# Nanobody recognition of an archaeal ACT domain-containing protein

The target is an ACT domain-containing protein from Archaea. Its binding site combines the edge of a β-strand with a helical surface that carries both hydrophobic and acidic side chains.

Target sequence: MGMVESYRATIEWVGPAKLGTILLSAASRPGCSANLIETGGEVRLIVTIEDESIQSLRDTVDDLMVALADIEENDQ

Starting nanobody (VHH) sequence: QLQLQESGPGLVKPSETLSLTCTVSGGSINLAFYYWGWIRQPPGKGLEWIGHISSALGTEYNPSLENRVTISVDTSKNQFSLKLSSVTAADTAVYYCARGRTRRNFFSHRGQGTLVTVSS

Structure prediction before any mutation:
Amino acid sequence: MGMVESYRATIEWVGPAKLGTILLSAASRPGCSANLIETGGEVRLIVTIEDESIQSLRDTVDDLMVALADIEENDQ
Amino acid sequence: QLQLQESGPGLVKPSETLSLTCTVSGGSINLAFYYWGWIRQPPGKGLEWIGHISSALGTEYNPSLENRVTISVDTSKNQFSLKLSSVTAADTAVYYCARGRTRRNFFSHRGQGTLVTVSS
Repeated sequence: MGMVESYRATIEWVGPAKLGTILLSAASRPGCSANLIETGGEVRLIVTIEDESIQSLRDTVDDLMVALADIEENDQ
Repeated sequence: QLQLQESGPGLVKPSETLSLTCTVSGGSINLAFYYWGWIRQPPGKGLEWIGHISSALGTEYNPSLENRVTISVDTSKNQFSLKLSSVTAADTAVYYCARGRTRRNFFSHRGQGTLVTVSS
């Protein structure tokens, strides 16, 4: 049935530091681990989502992607 | 403005593989924040989700099609593709490529659609 105790998804994004800080704040929610790493004038956002339920993981990923996409689109 | 355009053969013989490409312009394929995938509409019927891809979840396919479907992305060409193997007349439909915000809201940014007919 399940191959691990929990399921994991990762979202990675690279871009300007100012936007990265806003994205980091939005990604800081239960079940998610978010980090920014500075790389030569840009930042890399790494969001790791873990959940014991695959369906709950998928719902969390959906919500997160909508929120992050909204932020990126509004930054235009 | 983001634009998606389907291309591929409009006529496919039974048992062969349907192969379509989506070319994205006016923006890049962002797998981090969006789902990218395919839907279809058989004549006289509603829209049917085929599958999609994102970096977070990888590929996900409609269970009724999953053993025959492959979706892939070529970011260097800003394209993604659909292959549907072993087609029958039931696979005749208008096929759309699309970008979605959620797994359920897949219709807001889509191409014009391309009719693929499966016929001998």

Numbering runs sequentially along each chain and follows no antibody scheme. All structures and outcomes here come from computation, and none has been measured.

The target's strand contributes Ala9 to Trp13, while its helices contribute Leu23 and a face extending from Gln55 to Glu73. In the starting model, the binder's CDR1 reaches across strand and helix, CDR2 lies near target Ile11, Arg58 and Val61, and arginines in CDR3 pair with acidic residues along the helix. Each variant is built on the current lead, initially the starting design, and compared with it. Mutations always refer to the binder.

## A56W

Binder Ala56, in CDR2, rests against target Ile11 and Val61. After A56W, predicted binding to the target is reduced. The variant cannot be placed reliably, so its contacts are unknown, although an indole may simply be too large for a space occupied by a methyl group. The starting design remains the lead.

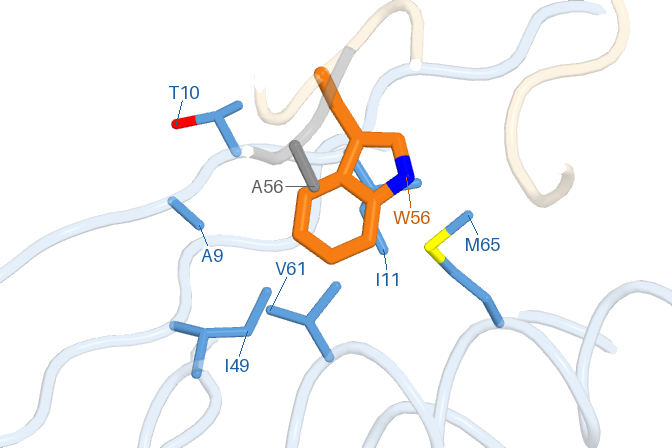
A56W is laid onto the earlier design's pose near target Ile11, Val61 and Met65, with the old side chain gray, the new one orange and target residues blue. Dashes in these pictures mark polar contacts in a single prediction; the discussion ignores those that don't recur across predictions.

## A32Y

Binder Ala32, in CDR1, only grazes target Ile11, Glu12 and Met65. Bearing A32Y, the binder is predicted to bind with about the same strength. The tyrosine lies against target Glu12, and binder Thr102 gains a contact with target Asp62, but these additions apparently bring little net benefit. Alanine is retained.

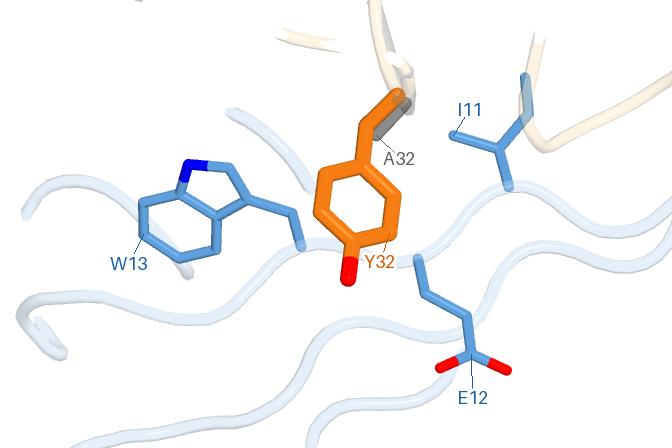
A32Y is shown with target Ile11, Glu12 and Trp13.

## L57F

L57F replaces a CDR2 leucine that sits against target Arg58 and Val61. The prediction is that it enhances binding. Phenylalanine meets the same partners, and its broad, flat ring may cover the valine and the aliphatic stem of the arginine more effectively. This variant becomes the current lead.

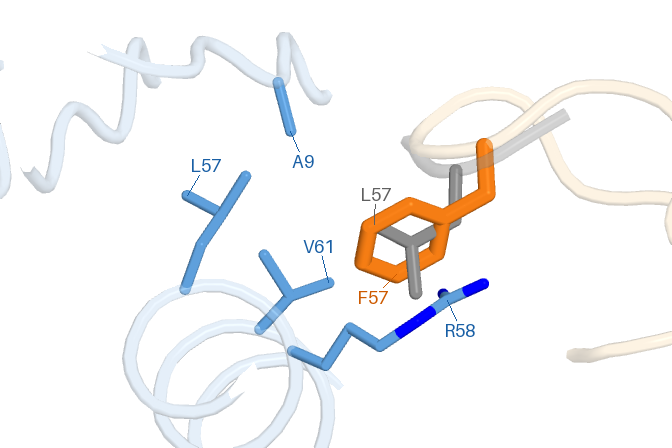
L57F is shown with the target's Ala9, Leu57, Arg58 and Val61.

## A56R

In the current lead, binder Ala56 makes only light contact with target Ala9, Thr10, Ile11 and Val61. Modelled binding after A56R is weaker.

The arginine lies along target Glu12 and hydrogen-bonds to its backbone, and CDR1 gains contacts with target Met65 and Glu72. However, binder Asn30 and Tyr35 lose their hydrogen bonds, and binder Phe57 leaves target Arg58. Accommodating the long side chain seems to disturb more than it adds, and the mutation is dropped.

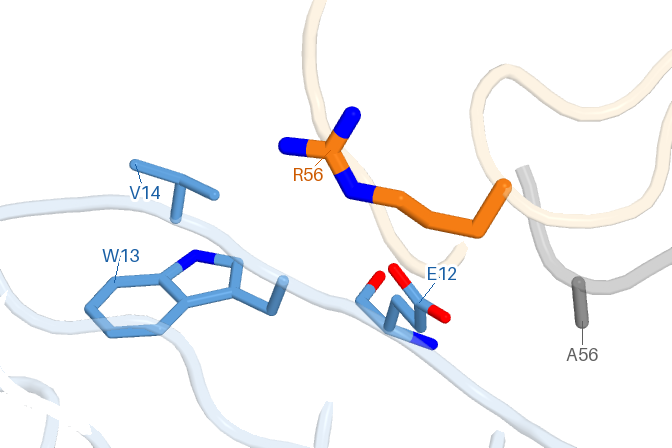
A56R is shown near target Glu12, Trp13 and Val14, with the old binder laid onto the new pose.

## A56Y

A56Y puts a phenol ring in place of the same alanine, beside the target's strand and Val61. With this substitution, the binder is expected to bind far less strongly. No dependable arrangement of the complex emerges. Together with the tryptophan and arginine results, this suggests that the position has little room, and alanine stays.

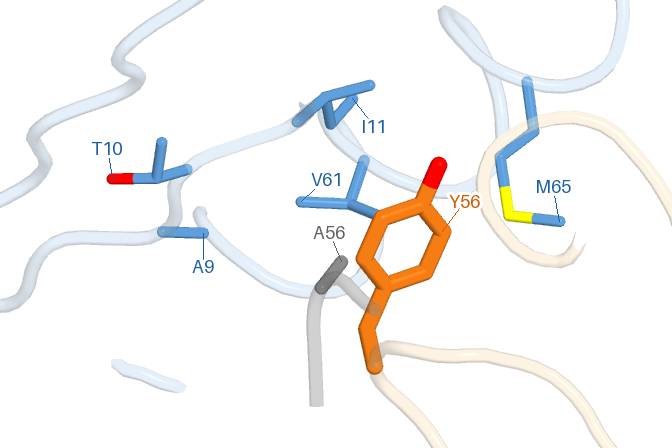
A56Y is shown with target Ala9, Thr10, Ile11, Val61 and Met65.

## A32F

A32F changes the CDR1 alanine that now brushes target Ile11, Glu12, Trp13 and Met65. The computed verdict is reduced binding, and the lead is unchanged.

The ring contacts target Ile11 and Glu12, but binder Asn30 loses its hydrogen bond to target Glu72, and binder Phe33 parts from target Leu23. The loop may be displaced. Bulk alone is an unlikely cause, since tyrosine is tolerated here in the starting design.

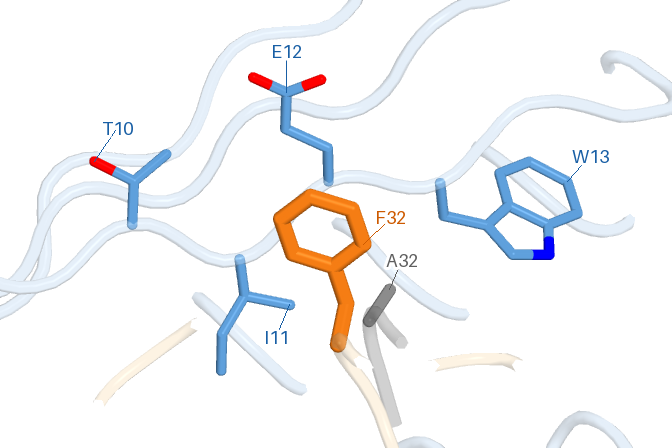
A32F is shown beside target Thr10, Ile11, Glu12 and Trp13.

## F33V

Binder Phe33, in CDR1, nestles among target Trp13, Leu23, Leu68, Ala69 and Glu72. Predicted binding falls after F33V. Valine keeps only the contacts with target Leu68 and Ala69. Although hydrophobic, it is probably too short to span this largely nonpolar pocket, and phenylalanine is retained.

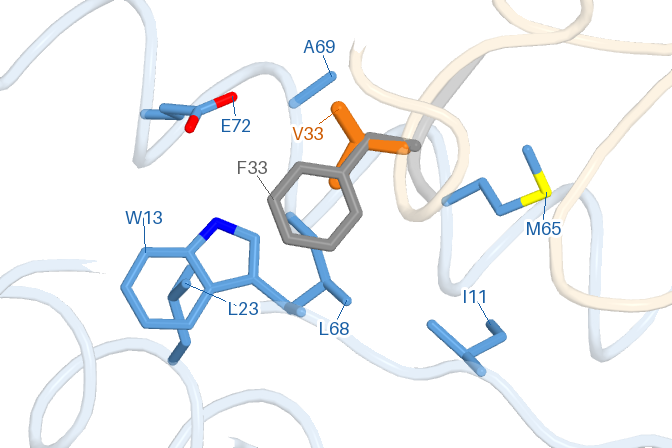
F33V is shown among target Trp13, Leu23, Leu68, Ala69 and Glu72.

## R101Y

Binder Arg101, in CDR3, forms salt bridges with target Asp70 and Glu73 and a hydrogen bond to the backbone of target Val66. Carrying R101Y, the binder has essentially unchanged predicted affinity.

Tyrosine leans on target Val66, while binder Arg103 loses its salt bridge to target Asp59. Nonpolar contact may offset the missing ion pairs, which often contribute little when exposed to water. The lead keeps arginine.

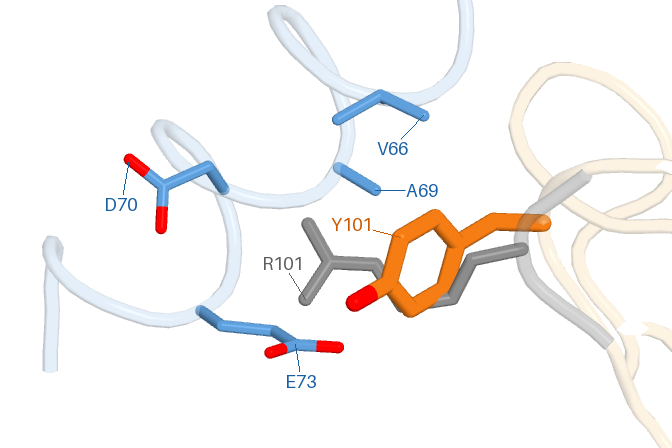
R101Y is shown with target Val66, Ala69, Asp70 and Glu73.

## Y34D

Y34D removes a CDR1 tyrosine that covers target Ala69 and hydrogen-bonds to target Glu73. The model indicates that it reduces binding.

Aspartate makes only a glancing contact with target Met65. Binder Phe33 also loses target Leu23, and binder Arg101 loses its salt bridge to target Asp70. A short carboxylate probably suits this acidic end of the helix poorly, and the variant is set aside.

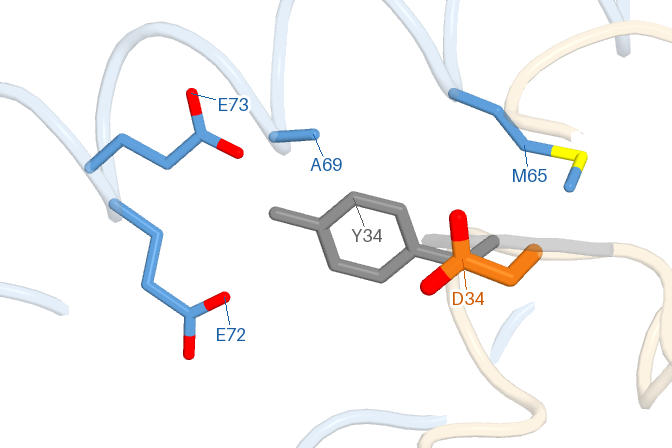
Y34D is shown with target Met65, Ala69, Glu72 and Glu73.

## F33R

F33R places arginine where binder Phe33 meets target Trp13, Leu23, Leu68, Ala69 and Glu72. Computed binding after this mutation is greatly reduced. The complex has no reliable geometry from which to read contacts, but the cost of burying a charge in a hydrophobic pocket is a plausible cause. Phenylalanine stays.

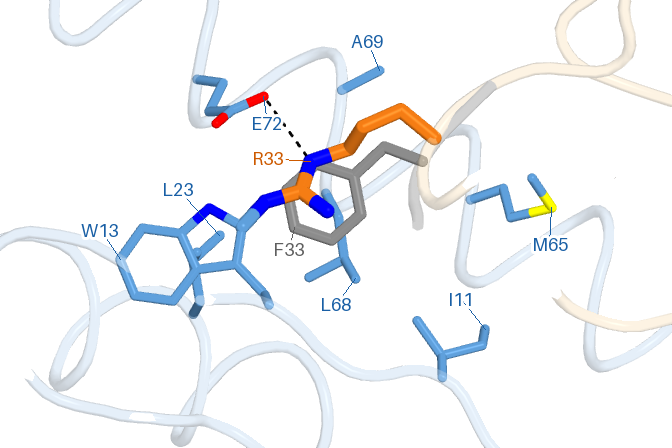
F33R is shown among target Trp13, Leu23, Leu68, Ala69 and Glu72.

## T102G

Binder Thr102, in CDR3, has only marginal contact with target Val66. Bearing T102G, the binder is predicted to bind more strongly.

Glycine merely skims target Asp62 and Val66, so the contacts do not explain the gain. Its backbone freedom might help the flanking arginines settle against the helix. The mutation joins L57F in the current lead.

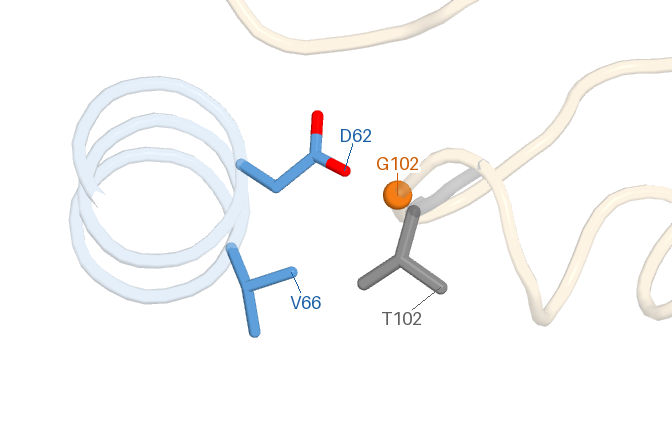
T102G is shown with target Asp62 and Val66.

## Y35D

Y35D replaces a CDR1 tyrosine that hydrogen-bonds to target Asp62 and rests on target Met65. The prediction is a large loss of binding. Aspartate lacks the hydrogen bond and scarcely reaches the methionine, and its charge is probably unwelcome near target Asp62. The mutation is not carried forward.

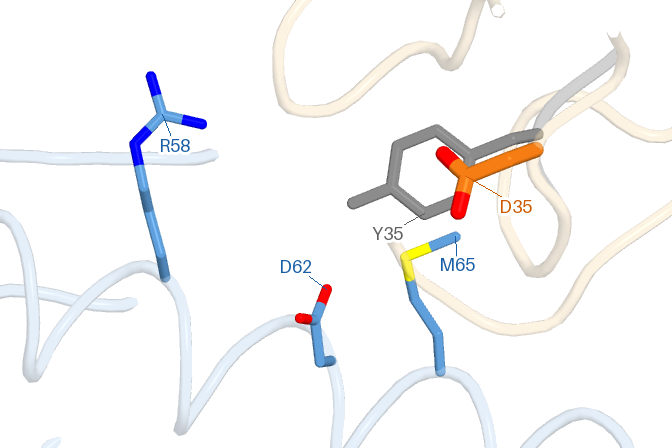
Y35D is shown with target Arg58, Asp62 and Met65.

## S55Y

Binder Ser55, in CDR2, lies just within reach of target Thr10, Ile11 and Glu12. After S55Y, predicted binding is improved.

Tyrosine makes fuller contact with the same strand residues. Binder Tyr35 also settles against target Asp62, although binder Ala32 loses packing with target Trp13. The ring probably covers surface that serine is too small to use, and S55Y is added to the lead.

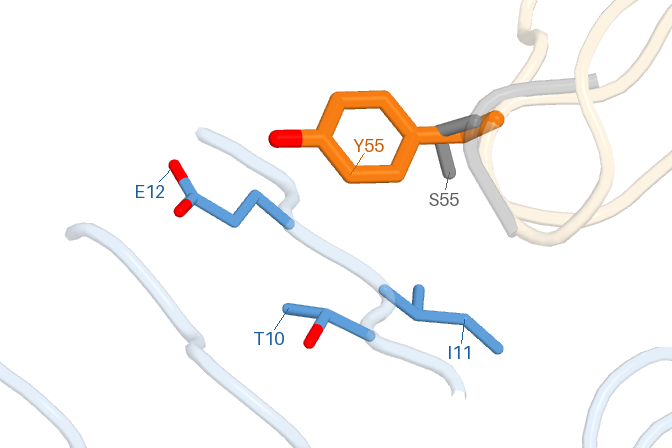
S55Y is shown beside target Thr10, Ile11 and Glu12.

## S54W

The neighbouring binder residue, Ser54, lightly contacts target Met65. With S54W, the binder is expected to bind much less strongly.

Tryptophan engages the methionine no better. Meanwhile, binder Asn30 loses its hydrogen bond to target Glu72, and binder Tyr35 and Tyr55 lose packing against target Asp62 and Thr10, respectively. The indole appears to crowd the surrounding interface, and serine is retained.

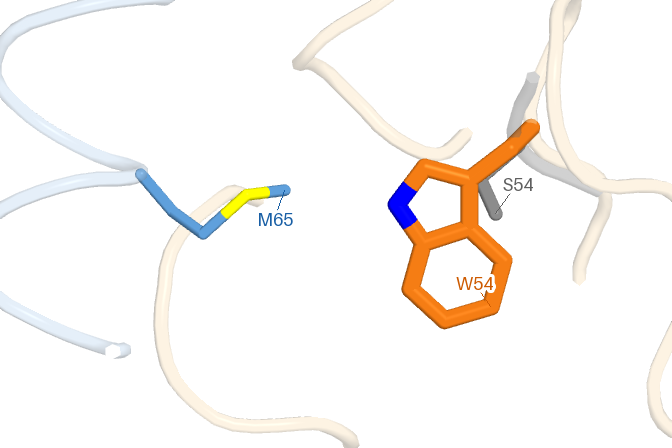
S54W is shown near target Met65, with the old binder laid onto the new pose.

## R103S

Binder Arg103, in CDR3, forms salt bridges with target Asp59 and Asp62, and its backbone hydrogen-bonds to the latter. It lies against target Asp62 and the like-charged target Arg58. For R103S, the calculation indicates little effect on binding.

Serine preserves the backbone bond and adds a side-chain hydrogen bond to target Asp62, while binder Arg101 loses its bond to the backbone of target Val66. The new bond and relief of charge repulsion may balance the losses. Arginine remains in the lead.

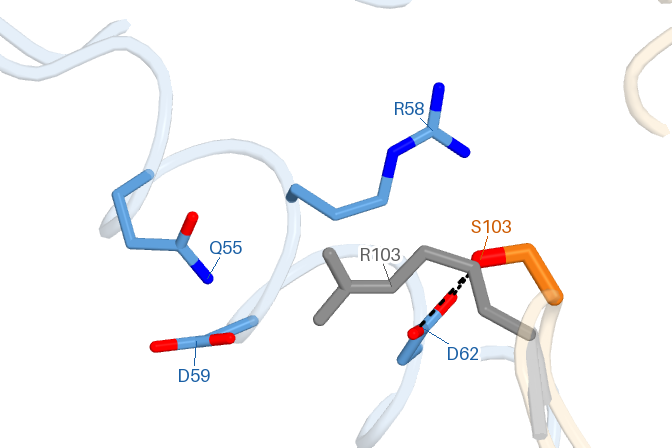
R103S is shown with target Gln55, Arg58, Asp59 and Asp62.

## F107G

Binder Phe107, in CDR3, makes no persistent contact with the target. Modelled binding after F107G is about the same. Glycine likewise stays clear of the target, and the accompanying loss of the salt bridge between binder Arg103 and target Asp59 seems to cost little. The mutation is not adopted.

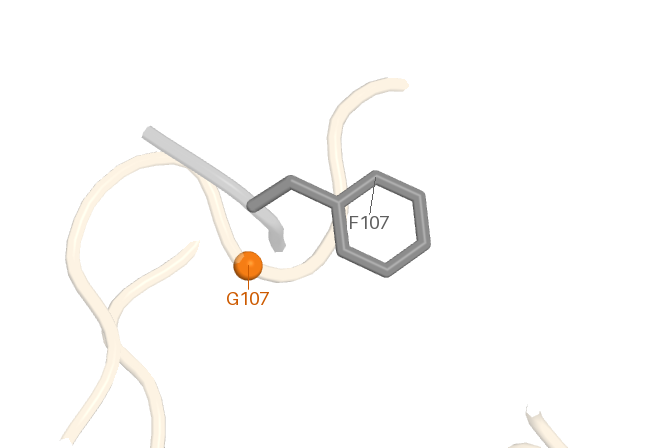
F107G is shown with no target residue close enough to be drawn.

## A32S

A32S adds a hydroxyl to binder Ala32, at the fringe of target Ile11, Glu12, Trp13 and Met65. The resulting binder is predicted to bind with similar strength. Serine hydrogen-bonds to the backbone of target Glu12, but this may only repay the cost of removing water from both partners. The lead keeps alanine.

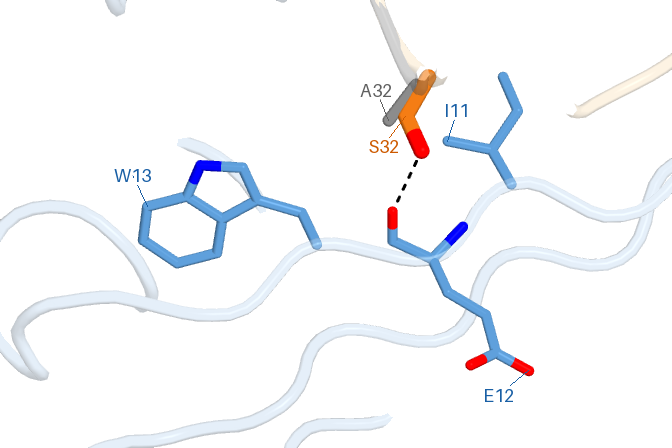
A32S is shown with target Ile11, Glu12 and Trp13.

## Y35W

Y35W enlarges binder Tyr35, which now lies against target Asp62 and Met65 and hydrogen-bonds to the aspartate. The prediction is that it weakens binding.

Tryptophan keeps only the methionine contact, and the binder shifts. Binder Leu31 and Ala32 gain contacts around target Glu72, but binder Asn30 loses its hydrogen bond there, and binder Tyr55 parts from target Thr10 and Ile11. With aspartate also disfavored, the position seems to need both the shape and the hydroxyl of tyrosine, which is retained.

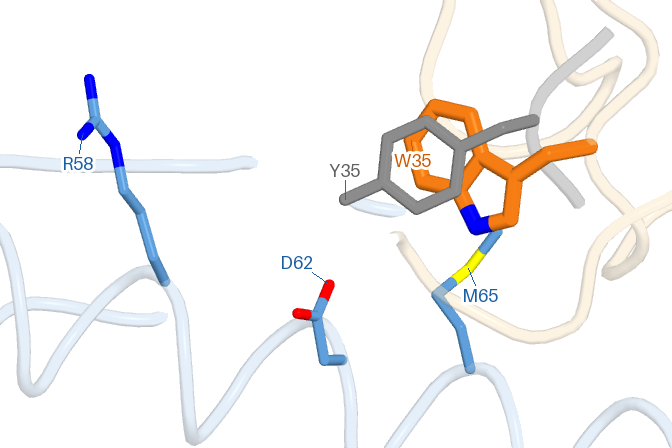
Y35W is shown with target Arg58, Asp62 and Met65.

## S55Y+L57F+T102G

The best design overall carries S55Y+L57F+T102G. Its predicted binding is far better than that of the starting nanobody, and its interface is modelled with confidence.

Final sequence: QLQLQESGPGLVKPSETLSLTCTVSGGSINLAFYYWGWIRQPPGKGLEWIGHISYAFGTEYNPSLENRVTISVDTSKNQFSLKLSSVTAADTAVYYCARGRGRRNFFSHRGQGTLVTVSS

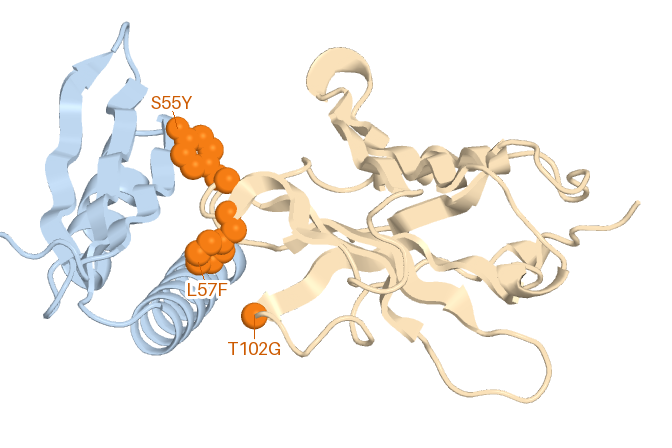
The whole final complex is shown with the target pale blue, the binder pale orange and the side chains that differ from the start as orange spheres.

## What this target wants from a binder

The predictions favor an aromatic core in the binder's CDR1. Phe33 fills the pocket around target Trp13, Leu23 and Leu68, while binder Tyr34 and Tyr35 combine ring contacts with hydrogen bonds to target Glu73 and Asp62, respectively. The hydrogen bond from binder Asn30 to target Glu72 disappears in several variants with weaker predicted binding, although no mutation isolates its contribution.

In CDR2, the models favor tyrosine at position 55, against the target's strand, and phenylalanine at 57, against target Arg58 and Val61, alternating with small residues at 54 and 56. In CDR3 they prefer glycine to threonine at 102. The binder's arginines complement the acidic helix, yet Arg101 and Arg103 can each be exchanged for a residue that makes other contacts, at little predicted cost. Extra contacts from binder position 32 bring no computed gain.

The changes to avoid in the binder, according to these predictions, are bulky residues at 54 or 56, a shorter or charged side chain at 33, aspartate at 34 or 35, and tryptophan at 35. An added ring appears to help only where it fits without dislodging the main contacts around it.